# Mutations in an antibody Fv modelled against an anti-sigma factor antagonist

The target was an anti-sigma factor antagonist from Eubacteriales.

Target sequence: MNILKVKDKDCMTIALEGRLDTVTAPEMVETVKELDCKELVVDLEKLEYISSAGLRALLVCKKAADQCGASFCVKNPTQPVFEVMRMSGFDKVLTIQRD

Starting Fv, numbered sequentially along each chain: VH: EVQLVQSGAEVKKPGASVKVSCKASGYIFTLDSIYWVRQAPGQGLEWIGEIDYRNGKGNFNEKFKSRATLTVDTSTSTAYLELSSLRSEDTAVYYCARFFTYDYWGQGTLVTVSS VL: DIQMTQSPSSLSASVGDRVTITCKASQNVDGLLAWFQQKPGKAPKGLIRSTTILLSGVPSRFSGSGSGTDFTLTISSLQPEDFATYYCQQMFDLPETFGQGTKVEIK

This is the structural model for those sequences.
Amino acid sequence: MNILKVKDKDCMTIALEGRLDTVTAPEMVETVKELDCKELVVDLEKLEYISSAGLRALLVCKKAADQCGASFCVKNPTQPVFEVMRMSGFDKVLTIQRD
Amino acid sequence: EVQLVQSGAEVKKPGASVKVSCKASGYIFTLDSIYWVRQAPGQGLEWIGEIDYRNGKGNFNEKFKSRATLTVDTSTSTAYLELSSLRSEDTAVYYCARFFTYDYWGQGTLVTVSS
Amino acid sequence: DIQMTQSPSSLSASVGDRVTITCKASQNVDGLLAWFQQKPGKAPKGLIRSTTILLSGVPSRFSGSGSGTDFTLTISSLQPEDFATYYCQQMFDLPETFGQGTKVEIK
Repeated sequence: MNILKVKDKDCMTIALEGRLDTVTAPEMVETVKELDCKELVVDLEKLEYISSAGLRALLVCKKAADQCGASFCVKNPTQPVFEVMRMSGFDKVLTIQRD
Repeated sequence: EVQLVQSGAEVKKPGASVKVSCKASGYIFTLDSIYWVRQAPGQGLEWIGEIDYRNGKGNFNEKFKSRATLTVDTSTSTAYLELSSLRSEDTAVYYCARFFTYDYWGQGTLVTVSS
Repeated sequence: DIQMTQSPSSLSASVGDRVTITCKASQNVDGLLAWFQQKPGKAPKGLIRSTTILLSGVPSRFSGSGSGTDFTLTISSLQPEDFATYYCQQMFDLPETFGQGTKVEIK
């Protein structure tokens, strides 16, 4: 999995490529450990796969944003990833934006 | 049709190990995790852990982490729970369940630990 | 660990009654709250996920509501097949935890 972090002013964007699963989720969680921003965006445009551990990692990111007073969203999940989020009900608890 | 079929009941002595199987059939999600839950007689439900089918990695309730091993055999679509150093309080029905829909549970495996 | 507390622990009701079961979490679970039904000698059966989403094949008389730490399962008109034990579960944080159960008995 590739993780790209881009901070522009007070907006942190974390873009993921490949797979978010039990092997790669710890790296994602570490990325938000010392979060300092007003907006956190997790860009899933290039994510091909997400597991239950991946969904929990997104929740950890949301919790980190909440703790520092930042807004949170998931941006542009691929169709397979979006269907997993919808089937699990995570689309109702995570803010999802699609362009 | 999705089914989770578990291995049969087991009787064990304290200190032994038990290995419970959970075979999935009818539909195989590449995104599925298998959950393991137990229920002692007359008690509520207790989450043991979960395992990812694709990489065989799991998350555990810390209560069980030192004694529980979760594995998968992808060639047979079968998940396994192994619990070692059994005690009488480990007497329970052990269930496997599918994470994403919560509509598929195995039939349960009674494990009885007695001298 | 997040503690899940159900009330009541048991109740008696008649066919046709409206039944309400509550579940309180020791902290906010961001709506990641499920409800299950279990009959004696059977595996649990999922009813609701994410507080309000009815699972496939579950009758529309079941509904869920709540937010934050306080959640409710409602059966609008109790049927004979609804006499069972009901559990809530949080999926927000590990370990996942269940309420202690609410037994619904025939009056």

All structures and mutational effects were derived by computation, and none was measured experimentally.

## Round 1. VH Lys57Gln/Phe100Ala and VL Leu94Val

VH Lys57 (CDR-H2) contacted target Thr22, VH Phe100 (CDR-H3) covered target Ser52, Leu55, Val84 and Ser88, and VL Leu94 (CDR-L3) lay against target Arg56. (Hereafter, residues without VH or VL belong to the target.) The mutations were predicted to be neutral, so the starting Fv remained the working design. VH Ala100 made only a backbone hydrogen bond to Ser88, but VH Phe99 reached Leu55 and Ser88, possibly compensating for the missing ring.

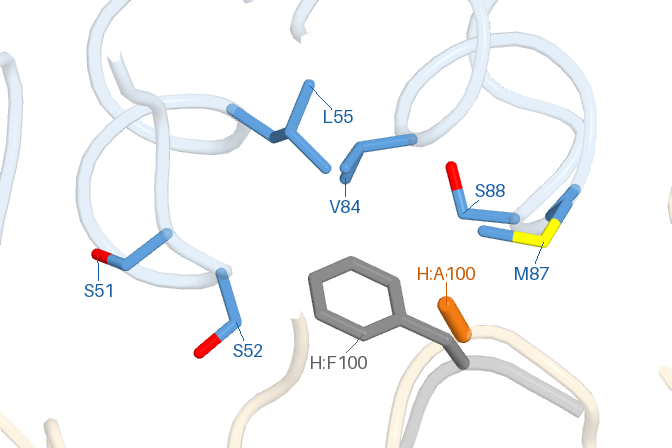
VH Phe100Ala near Leu55, Val84 and Ser88, with the old side chain gray, the new one orange and target residues blue. Throughout, dashed lines are the polar contacts of just the one model drawn; the description keeps to bonds found in a majority of the models.

## Round 2. VH Lys57Trp/Phe99Tyr and VL Leu32Phe

VH Lys57 touched Thr22, VH Phe99 (CDR-H3) touched Ser52, and VL Leu32 (CDR-L1) sat against Leu59, Phe90 and Val93. This variant was predicted to bind worse and was dropped. All three positions kept their partners and VH Tyr99 added a hydrogen bond to Arg56, so the contacts did not explain the decline.

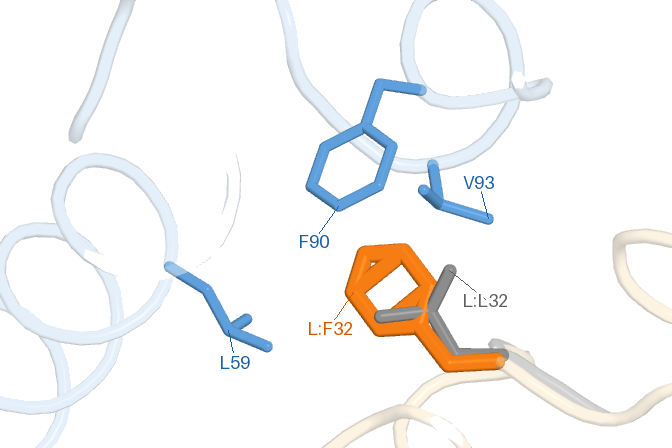
VL Leu32Phe beside Leu59, Phe90 and Val93.

## Round 3. VH Leu31Ile/Asp52Met and VL Arg49Gln/Ser50Thr

VH Leu31 (CDR-H1) contacted Tyr49 and Val84, and VH Asp52 (CDR-H2) contacted Thr22. VL Arg49 (framework) and VL Ser50 (CDR-L2) hydrogen-bonded to the backbone of Met87 and Gly89, respectively. The calculation disfavored the set, which was discarded. No reliable binding arrangement emerged, leaving the cause unresolved.

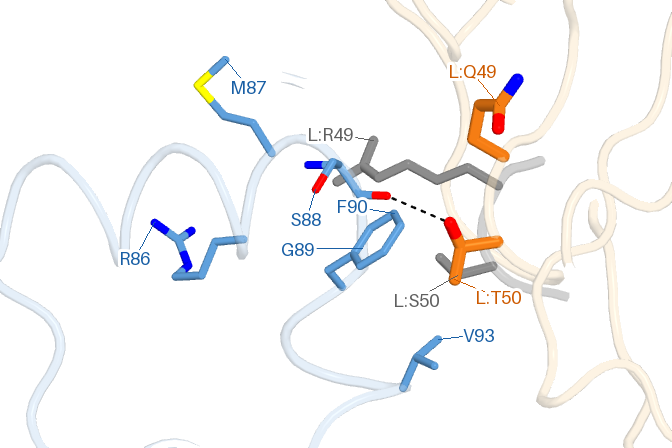
VL Arg49Gln/Ser50Thr near Met87, Ser88 and Gly89.

## Round 4. VH Tyr35Pro and VL Leu32Arg/Leu94Gln

VH Tyr35 (CDR-H1) hydrogen-bonded to Arg56, VL Leu94 rested on the same arginine, and VL Leu32 occupied the Leu59, Phe90 and Val93 patch. The mutations were predicted to be strongly deleterious and were rejected. The complex could not be modelled with confidence. Proline may have distorted a framework-adjacent strand, or arginine may have been poorly suited to the nonpolar patch.

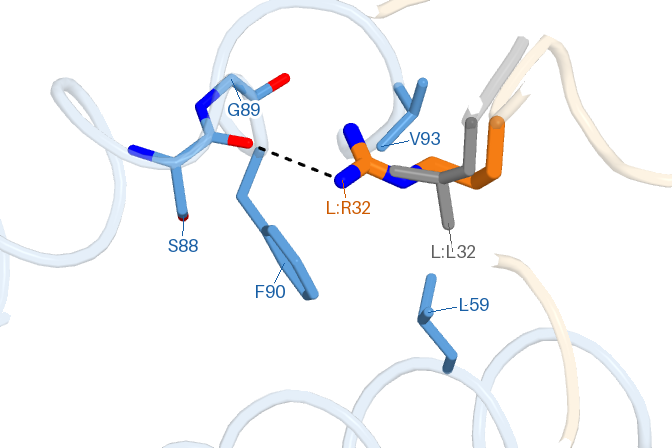
VL Leu32Arg near Leu59, Phe90 and Val93.

## Round 5. VH Leu31Asp/Thr101Gly and VL Ile53Thr

VH Leu31 lay against Tyr49 and Val84, VH Thr101 (CDR-H3) grazed Met87, and VL Ile53 (CDR-L2) contacted Lys92. This combination was expected to enhance affinity and became the working design. VH Asp31 had no consistent partner, the other new residues made marginal contacts, and VH Phe99 gained Leu55. Glycine may have let CDR-H3 settle against that leucine, although no mutation was tested alone.

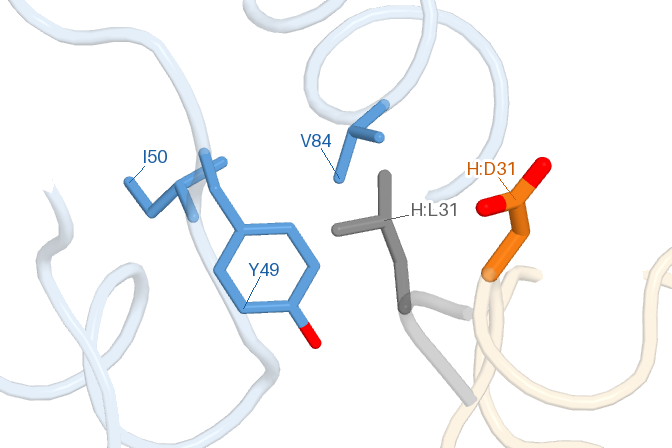
VH Leu31Asp near Tyr49 and Val84.

## Round 6. VH Arg54Lys/Phe100Thr/Gly101Trp and VL Asp93Trp

VH Arg54 (CDR-H2) contacted Tyr49 and the like-charged Arg19. VH Phe100 covered Ser51, Leu55, Val84 and Ser88, VH Gly101 skimmed Met87, and VL Asp93 (CDR-L3) formed a salt bridge with Lys63. The mutations were predicted to impair binding and were not kept. VH Trp101 engaged Met87, but VH Lys54 lost Tyr49, VH Thr100 only brushed Val84, and the salt bridge disappeared. These losses probably outweighed the gains.

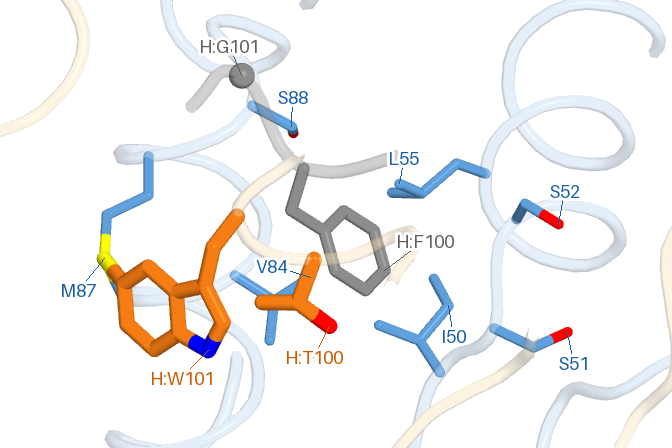
VH Phe100Thr/Gly101Trp near Leu55, Val84 and Met87.

## Round 7. VH Ser33Asp/Phe100Leu and VL Phe92Tyr

VH Ser33 (CDR-H1) hydrogen-bonded to Ser52, VH Phe100 lay across Ser51, Leu55, Val84 and Ser88, and VL Phe92 (CDR-L3) contacted Leu59 and Lys63. The set was predicted to be beneficial and was carried forward. VH Asp33 bonded to both the side chain and backbone of Ser52, plausibly because a carboxylate readily accepts hydrogen bonds near the start of a helix. VH Leu100 fitted against Val84, Met87 and Ser88, while VL Tyr92 kept the earlier partners and added a backbone hydrogen bond to Lys63.

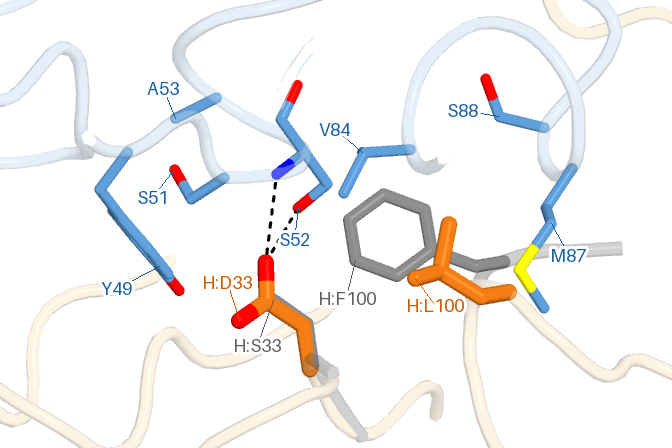
VH Ser33Asp/Phe100Leu near Ser52, Val84, Met87 and Ser88.

## Round 8. VH Glu50His/Asp52Lys and VL Leu94Ile

In CDR-H2, VH Glu50 bonded to Ser52 and formed a salt bridge with Arg56, while VH Asp52 hydrogen-bonded to Thr22 near Asp21. VL Leu94 flanked Arg56. The variant was expected to have reduced affinity and was set aside. VH His50 offered Arg56 only a hydrogen bond, VH Lys52 lost the bond to Thr22, and VL Ile94 hardly reached Arg56. Poorer charge pairing and packing around that arginine likely contributed.

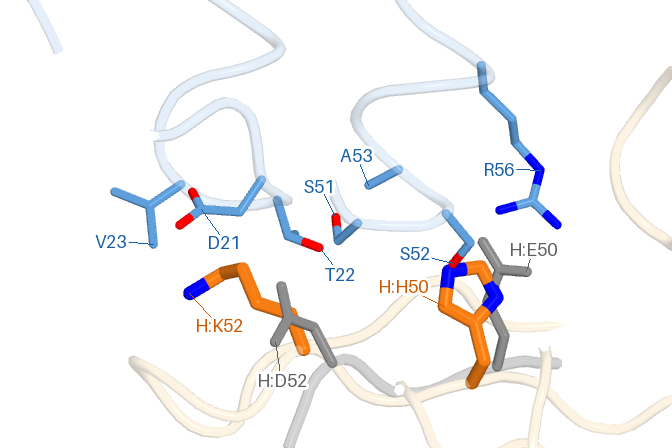
VH Glu50His/Asp52Lys near Thr22, Ser52 and Arg56.

## Round 9. VH Asp52Asn and VL Tyr92Asp

VH Asp52 hydrogen-bonded to Thr22, and VL Tyr92 lay along Leu59 and Lys63. The pair was disfavored by the calculation and left out. VH Asn52 made only faint contacts. VL Asp92 formed a salt bridge with Lys63, but VL Asp93 lost its own, so the ring's packing may have been surrendered for little electrostatic return.

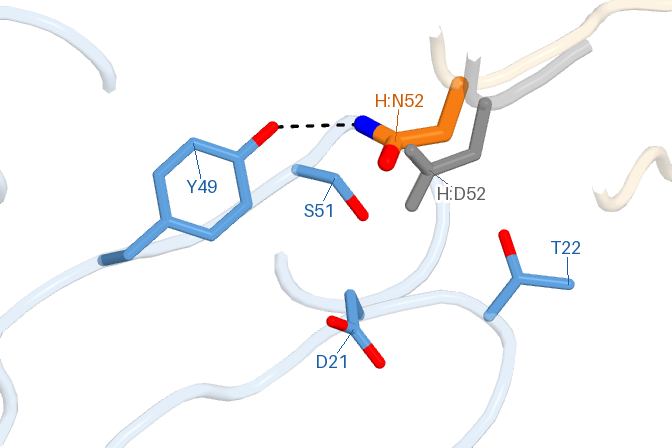
VH Asp52Asn among Asp21, Thr22, Tyr49 and Ser51.

## Round 10. VH Thr30Leu and VL Asp30Gly/Leu94Phe

VH Thr30 (CDR-H1) brushed Tyr49, VL Asp30 (CDR-L1) paired with Lys62 near the like-charged Asp66, and VL Leu94 contacted Arg56. Binding was predicted to worsen, and the working design stood. VH Leu30 found no stable partner, and VL Phe94 simply preserved the Arg56 contact. VL Gly30 removed the salt bridge, a possible source of the decline.

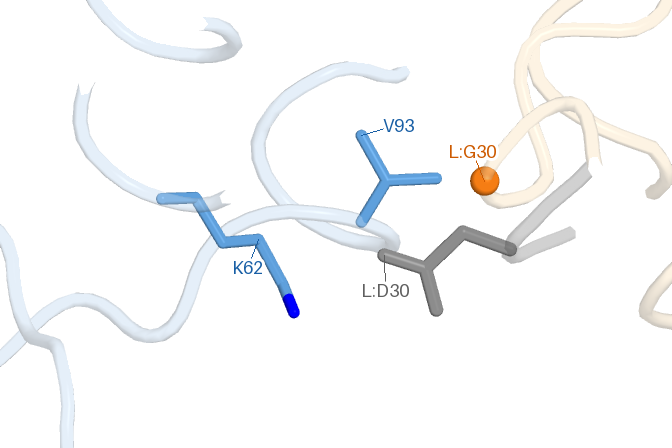
VL Asp30Gly near Lys62 and Val93.

## Round 11. VH Leu100Arg and VL Leu94Glu

VH Leu100 rested on Val84, Met87 and Ser88, and VL Leu94 on Arg56. These mutations were predicted to be deleterious and were abandoned. VL Glu94 gained a salt bridge to Arg56 as VH Glu50 lost one, suggesting competition between the acids. VH Arg100 gave up Ser88 and placed a charge against a largely nonpolar surface.

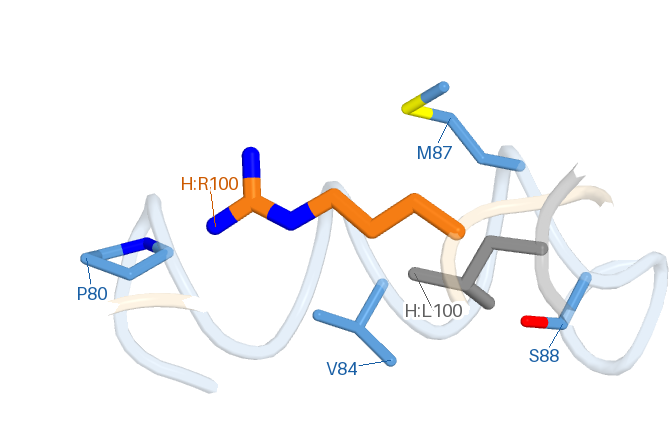
VH Leu100Arg near Val84, Met87 and Ser88.

## Round 12. VH Asn55Ala and VL Gly31Val/Thr52Asp/Glu96Trp

VH Asn55 (CDR-H2) contacted Val23, and VL Gly31 (CDR-L1) had no steady partner. VL Thr52 (CDR-L2) hydrogen-bonded to Lys92, and VL Glu96 (CDR-L3) formed a salt bridge with Arg56. The calculation favored this variant, making it the working design. VL Val31 packed against Lys92 and VL Asp52 paired with its charge. Engaging both parts of the lysine may have outweighed the lost Arg56 bridge, as VL Trp96 and VH Ala55 made little target contact.

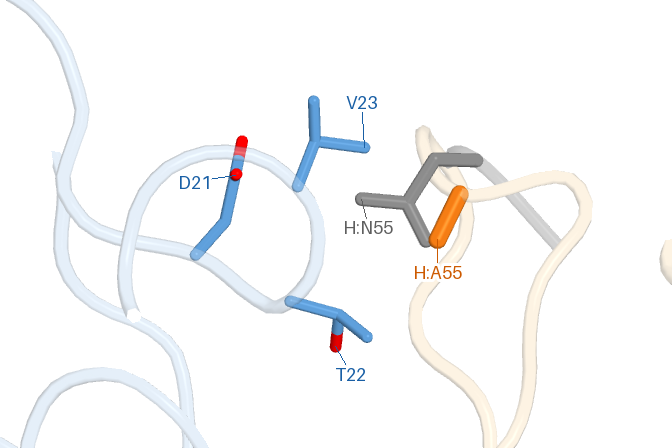
VH Asn55Ala beside Asp21, Thr22 and Val23.

## Round 13. VH Asp52Tyr and VL Arg49Lys/Tyr92Gly

VH Asp52 hydrogen-bonded to Thr22, VL Arg49 lay against Met87 and bonded to its backbone, and VL Tyr92 covered Leu59 and Lys63. The set was expected to reduce affinity and was not adopted. VH Tyr52 exchanged Thr22 for Ser51. VL Lys49 and VL Gly92 formed hydrogen bonds involving backbone atoms but lacked their predecessors' packing, which may have mattered more.

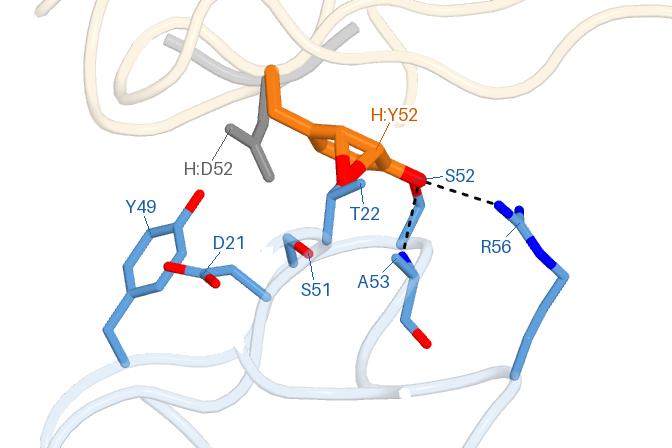
VH Asp52Tyr near Thr22, Tyr49 and Ser51.

## Round 14. VH Asp52Asn/Tyr53Pro

VH Asp52 bonded to Thr22 but sat close to the like-charged Asp21, and its CDR-H2 neighbor VH Tyr53 had no persistent target contact. The pair was predicted to improve binding and entered the working design. VH Asn52 hydrogen-bonded to Tyr49 and contacted Ser51, while VH Thr30 and VH Lys57 gained backbone hydrogen bonds to Tyr49 and Thr22. VH Pro53 made no steady contact but may have reshaped the loop. Because the same asparagine belonged to a disfavored variant in round 9, any benefit from removing the charge apparently depended on context.

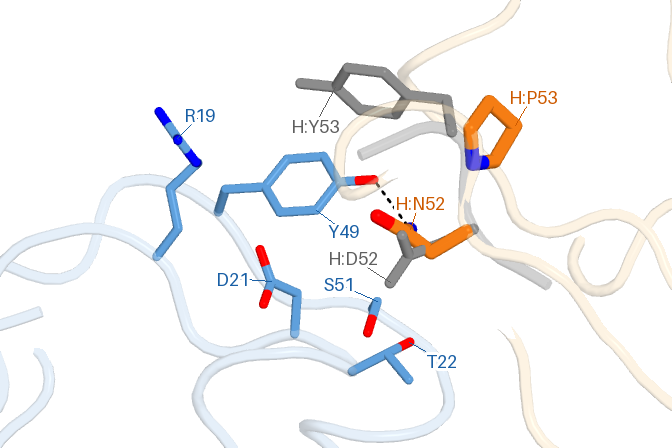
VH Asp52Asn/Tyr53Pro near Asp21, Thr22, Tyr49 and Ser51.

## Round 15. VH Asp33Asn/Gly101Ile and VL Tyr92Phe

VH Asp33 bonded to the Ser52 backbone, VH Gly101 lacked a regular partner, and VL Tyr92 contacted Leu59 and Lys63. The variant was predicted to bind worse and was discarded. The binding pose moved, with VH Ile101 against Ser51, Ser52, Leu55 and Val84. VH Asn33 lost Ser52, VL Phe92 lost Leu59, and the hydrogen bonds to Tyr49 disappeared. The added bulk may have displaced this polar network.

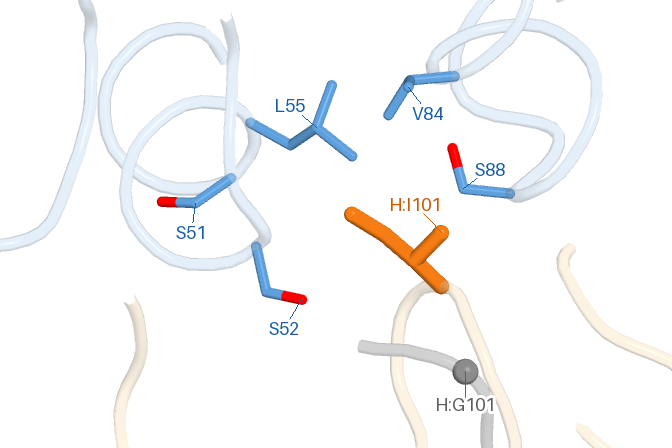
VH Gly101Ile near Ser52, Leu55 and Val84, with the old binder superimposed on the new pose.

## Round 16. VL Met91Ile/Tyr92Leu

In CDR-L3, VL Met91 grazed Phe90 and VL Tyr92 lay against Leu59 and Lys63. Predicted binding was essentially unchanged, and the working design was retained. VL Ile91 made firmer contact with Phe90, whereas VL Leu92 only skimmed Arg56 and Leu59, so gains and losses may have cancelled.

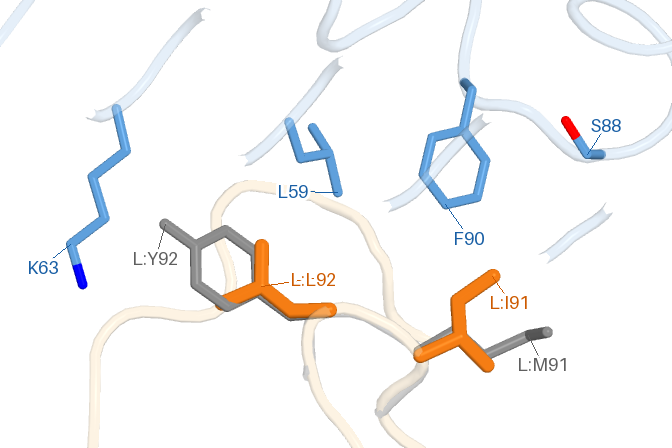
VL Met91Ile/Tyr92Leu near Leu59, Lys63 and Phe90.

## Round 17. VH Ala55His/Lys57Leu/Tyr102Ile

VH Ala55 touched Asp21, VH Lys57 contacted Val23 and bonded through its backbone to Thr22, and VH Tyr102 (CDR-H3) hydrogen-bonded to the Ser88 backbone. The mutations were expected to reduce affinity sharply and were rejected. VH His55 kept Asp21, but VH Leu57 largely withdrew, and VH Ile102, lacking a hydroxyl, lost Ser88. Weakening two separate regions together could explain the large effect.

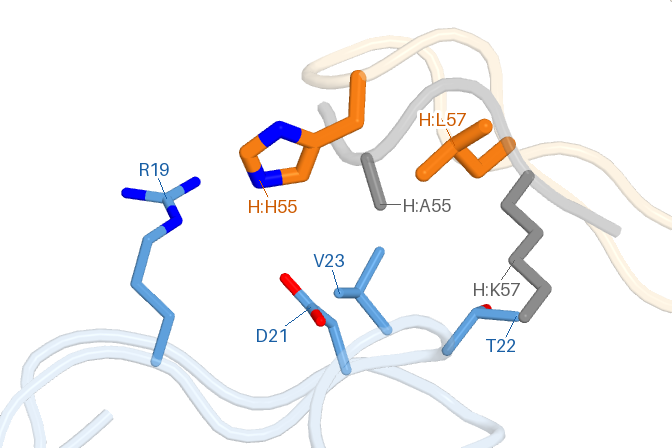
VH Ala55His/Lys57Leu beside Asp21, Thr22 and Val23.

## Round 18. VH Leu100Trp and VL Val31Gln

VH Leu100 contacted Val84, Met87 and Ser88, and VL Val31 rested against Lys92. The pair was predicted to impair binding and was not retained. VH Trp100 spread over Ser51, Ser52, Leu55, Val84 and Ser88 but left Met87, while VL Gln31 only brushed Lys92 and Val93. Crowding by the indole or lost lysine packing could have been responsible.

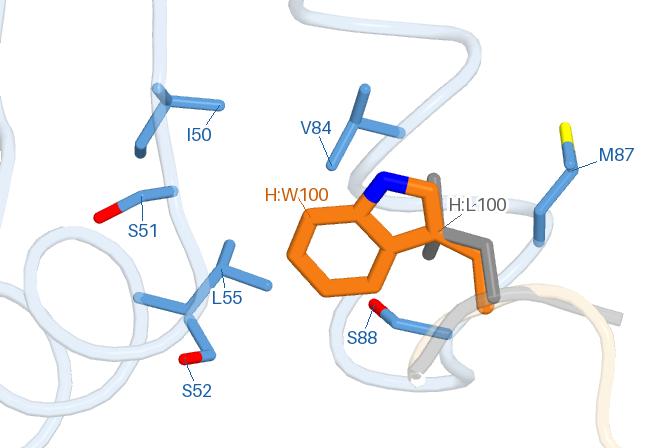
VH Leu100Trp near Ser52, Leu55, Val84 and Met87.

## Final design and target preferences

The best design came from round 14 and included the mutations from rounds 5, 7 and 12. It was predicted to bind far better than the starting Fv, with a confidently modelled interface.

Final Fv: VH: EVQLVQSGAEVKKPGASVKVSCKASGYIFTDDDIYWVRQAPGQGLEWIGEINPRAGKGNFNEKFKSRATLTVDTSTSTAYLELSSLRSEDTAVYYCARFLGYDYWGQGTLVTVSS VL: DIQMTQSPSSLSASVGDRVTITCKASQNVDVLLAWFQQKPGKAPKGLIRSTDTLLSGVPSRFSGSGSGTDFTLTISSLQPEDFATYYCQQMYDLPWTFGQGTKVEIK

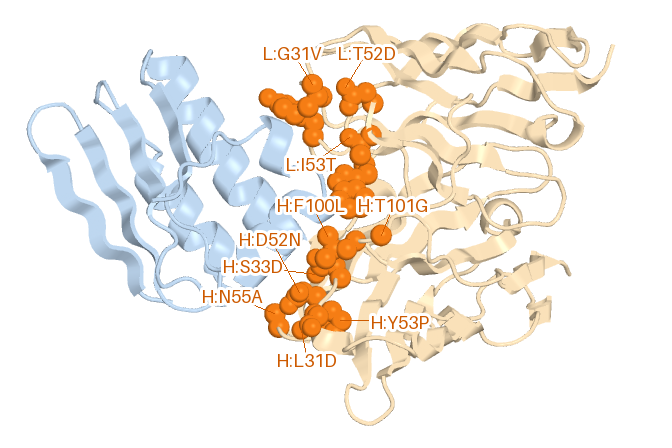
The final complex, with the target pale blue, the binder pale orange and side chains that differ from the start as orange spheres.

Because mutations were made in groups, individual preferences remained inferences. The predictions favored nonpolar side chains on the target's hydrophobic helical surface: VH Phe99 at Leu55, VH Leu100 at Val84 and Met87, VL Leu32 at Phe90 and Val93, and the VL Tyr92 ring along Leu59 and Lys63. Around these, they favored acids at VH 33 and VH 50 for Ser52 and Arg56, hydrogen bonds from VH Asn52 to Tyr49 and VH Tyr102 to Ser88, and VH Lys57 beside Thr22. Lys92 was best engaged by nonpolar VL Val31 together with acidic VL Asp52.

The calculations disfavored variants with arginine on the nonpolar patches, bulky residues at VH 101, or an extra acid at VL 92 or VL 94 that took over an existing salt-bridge partner.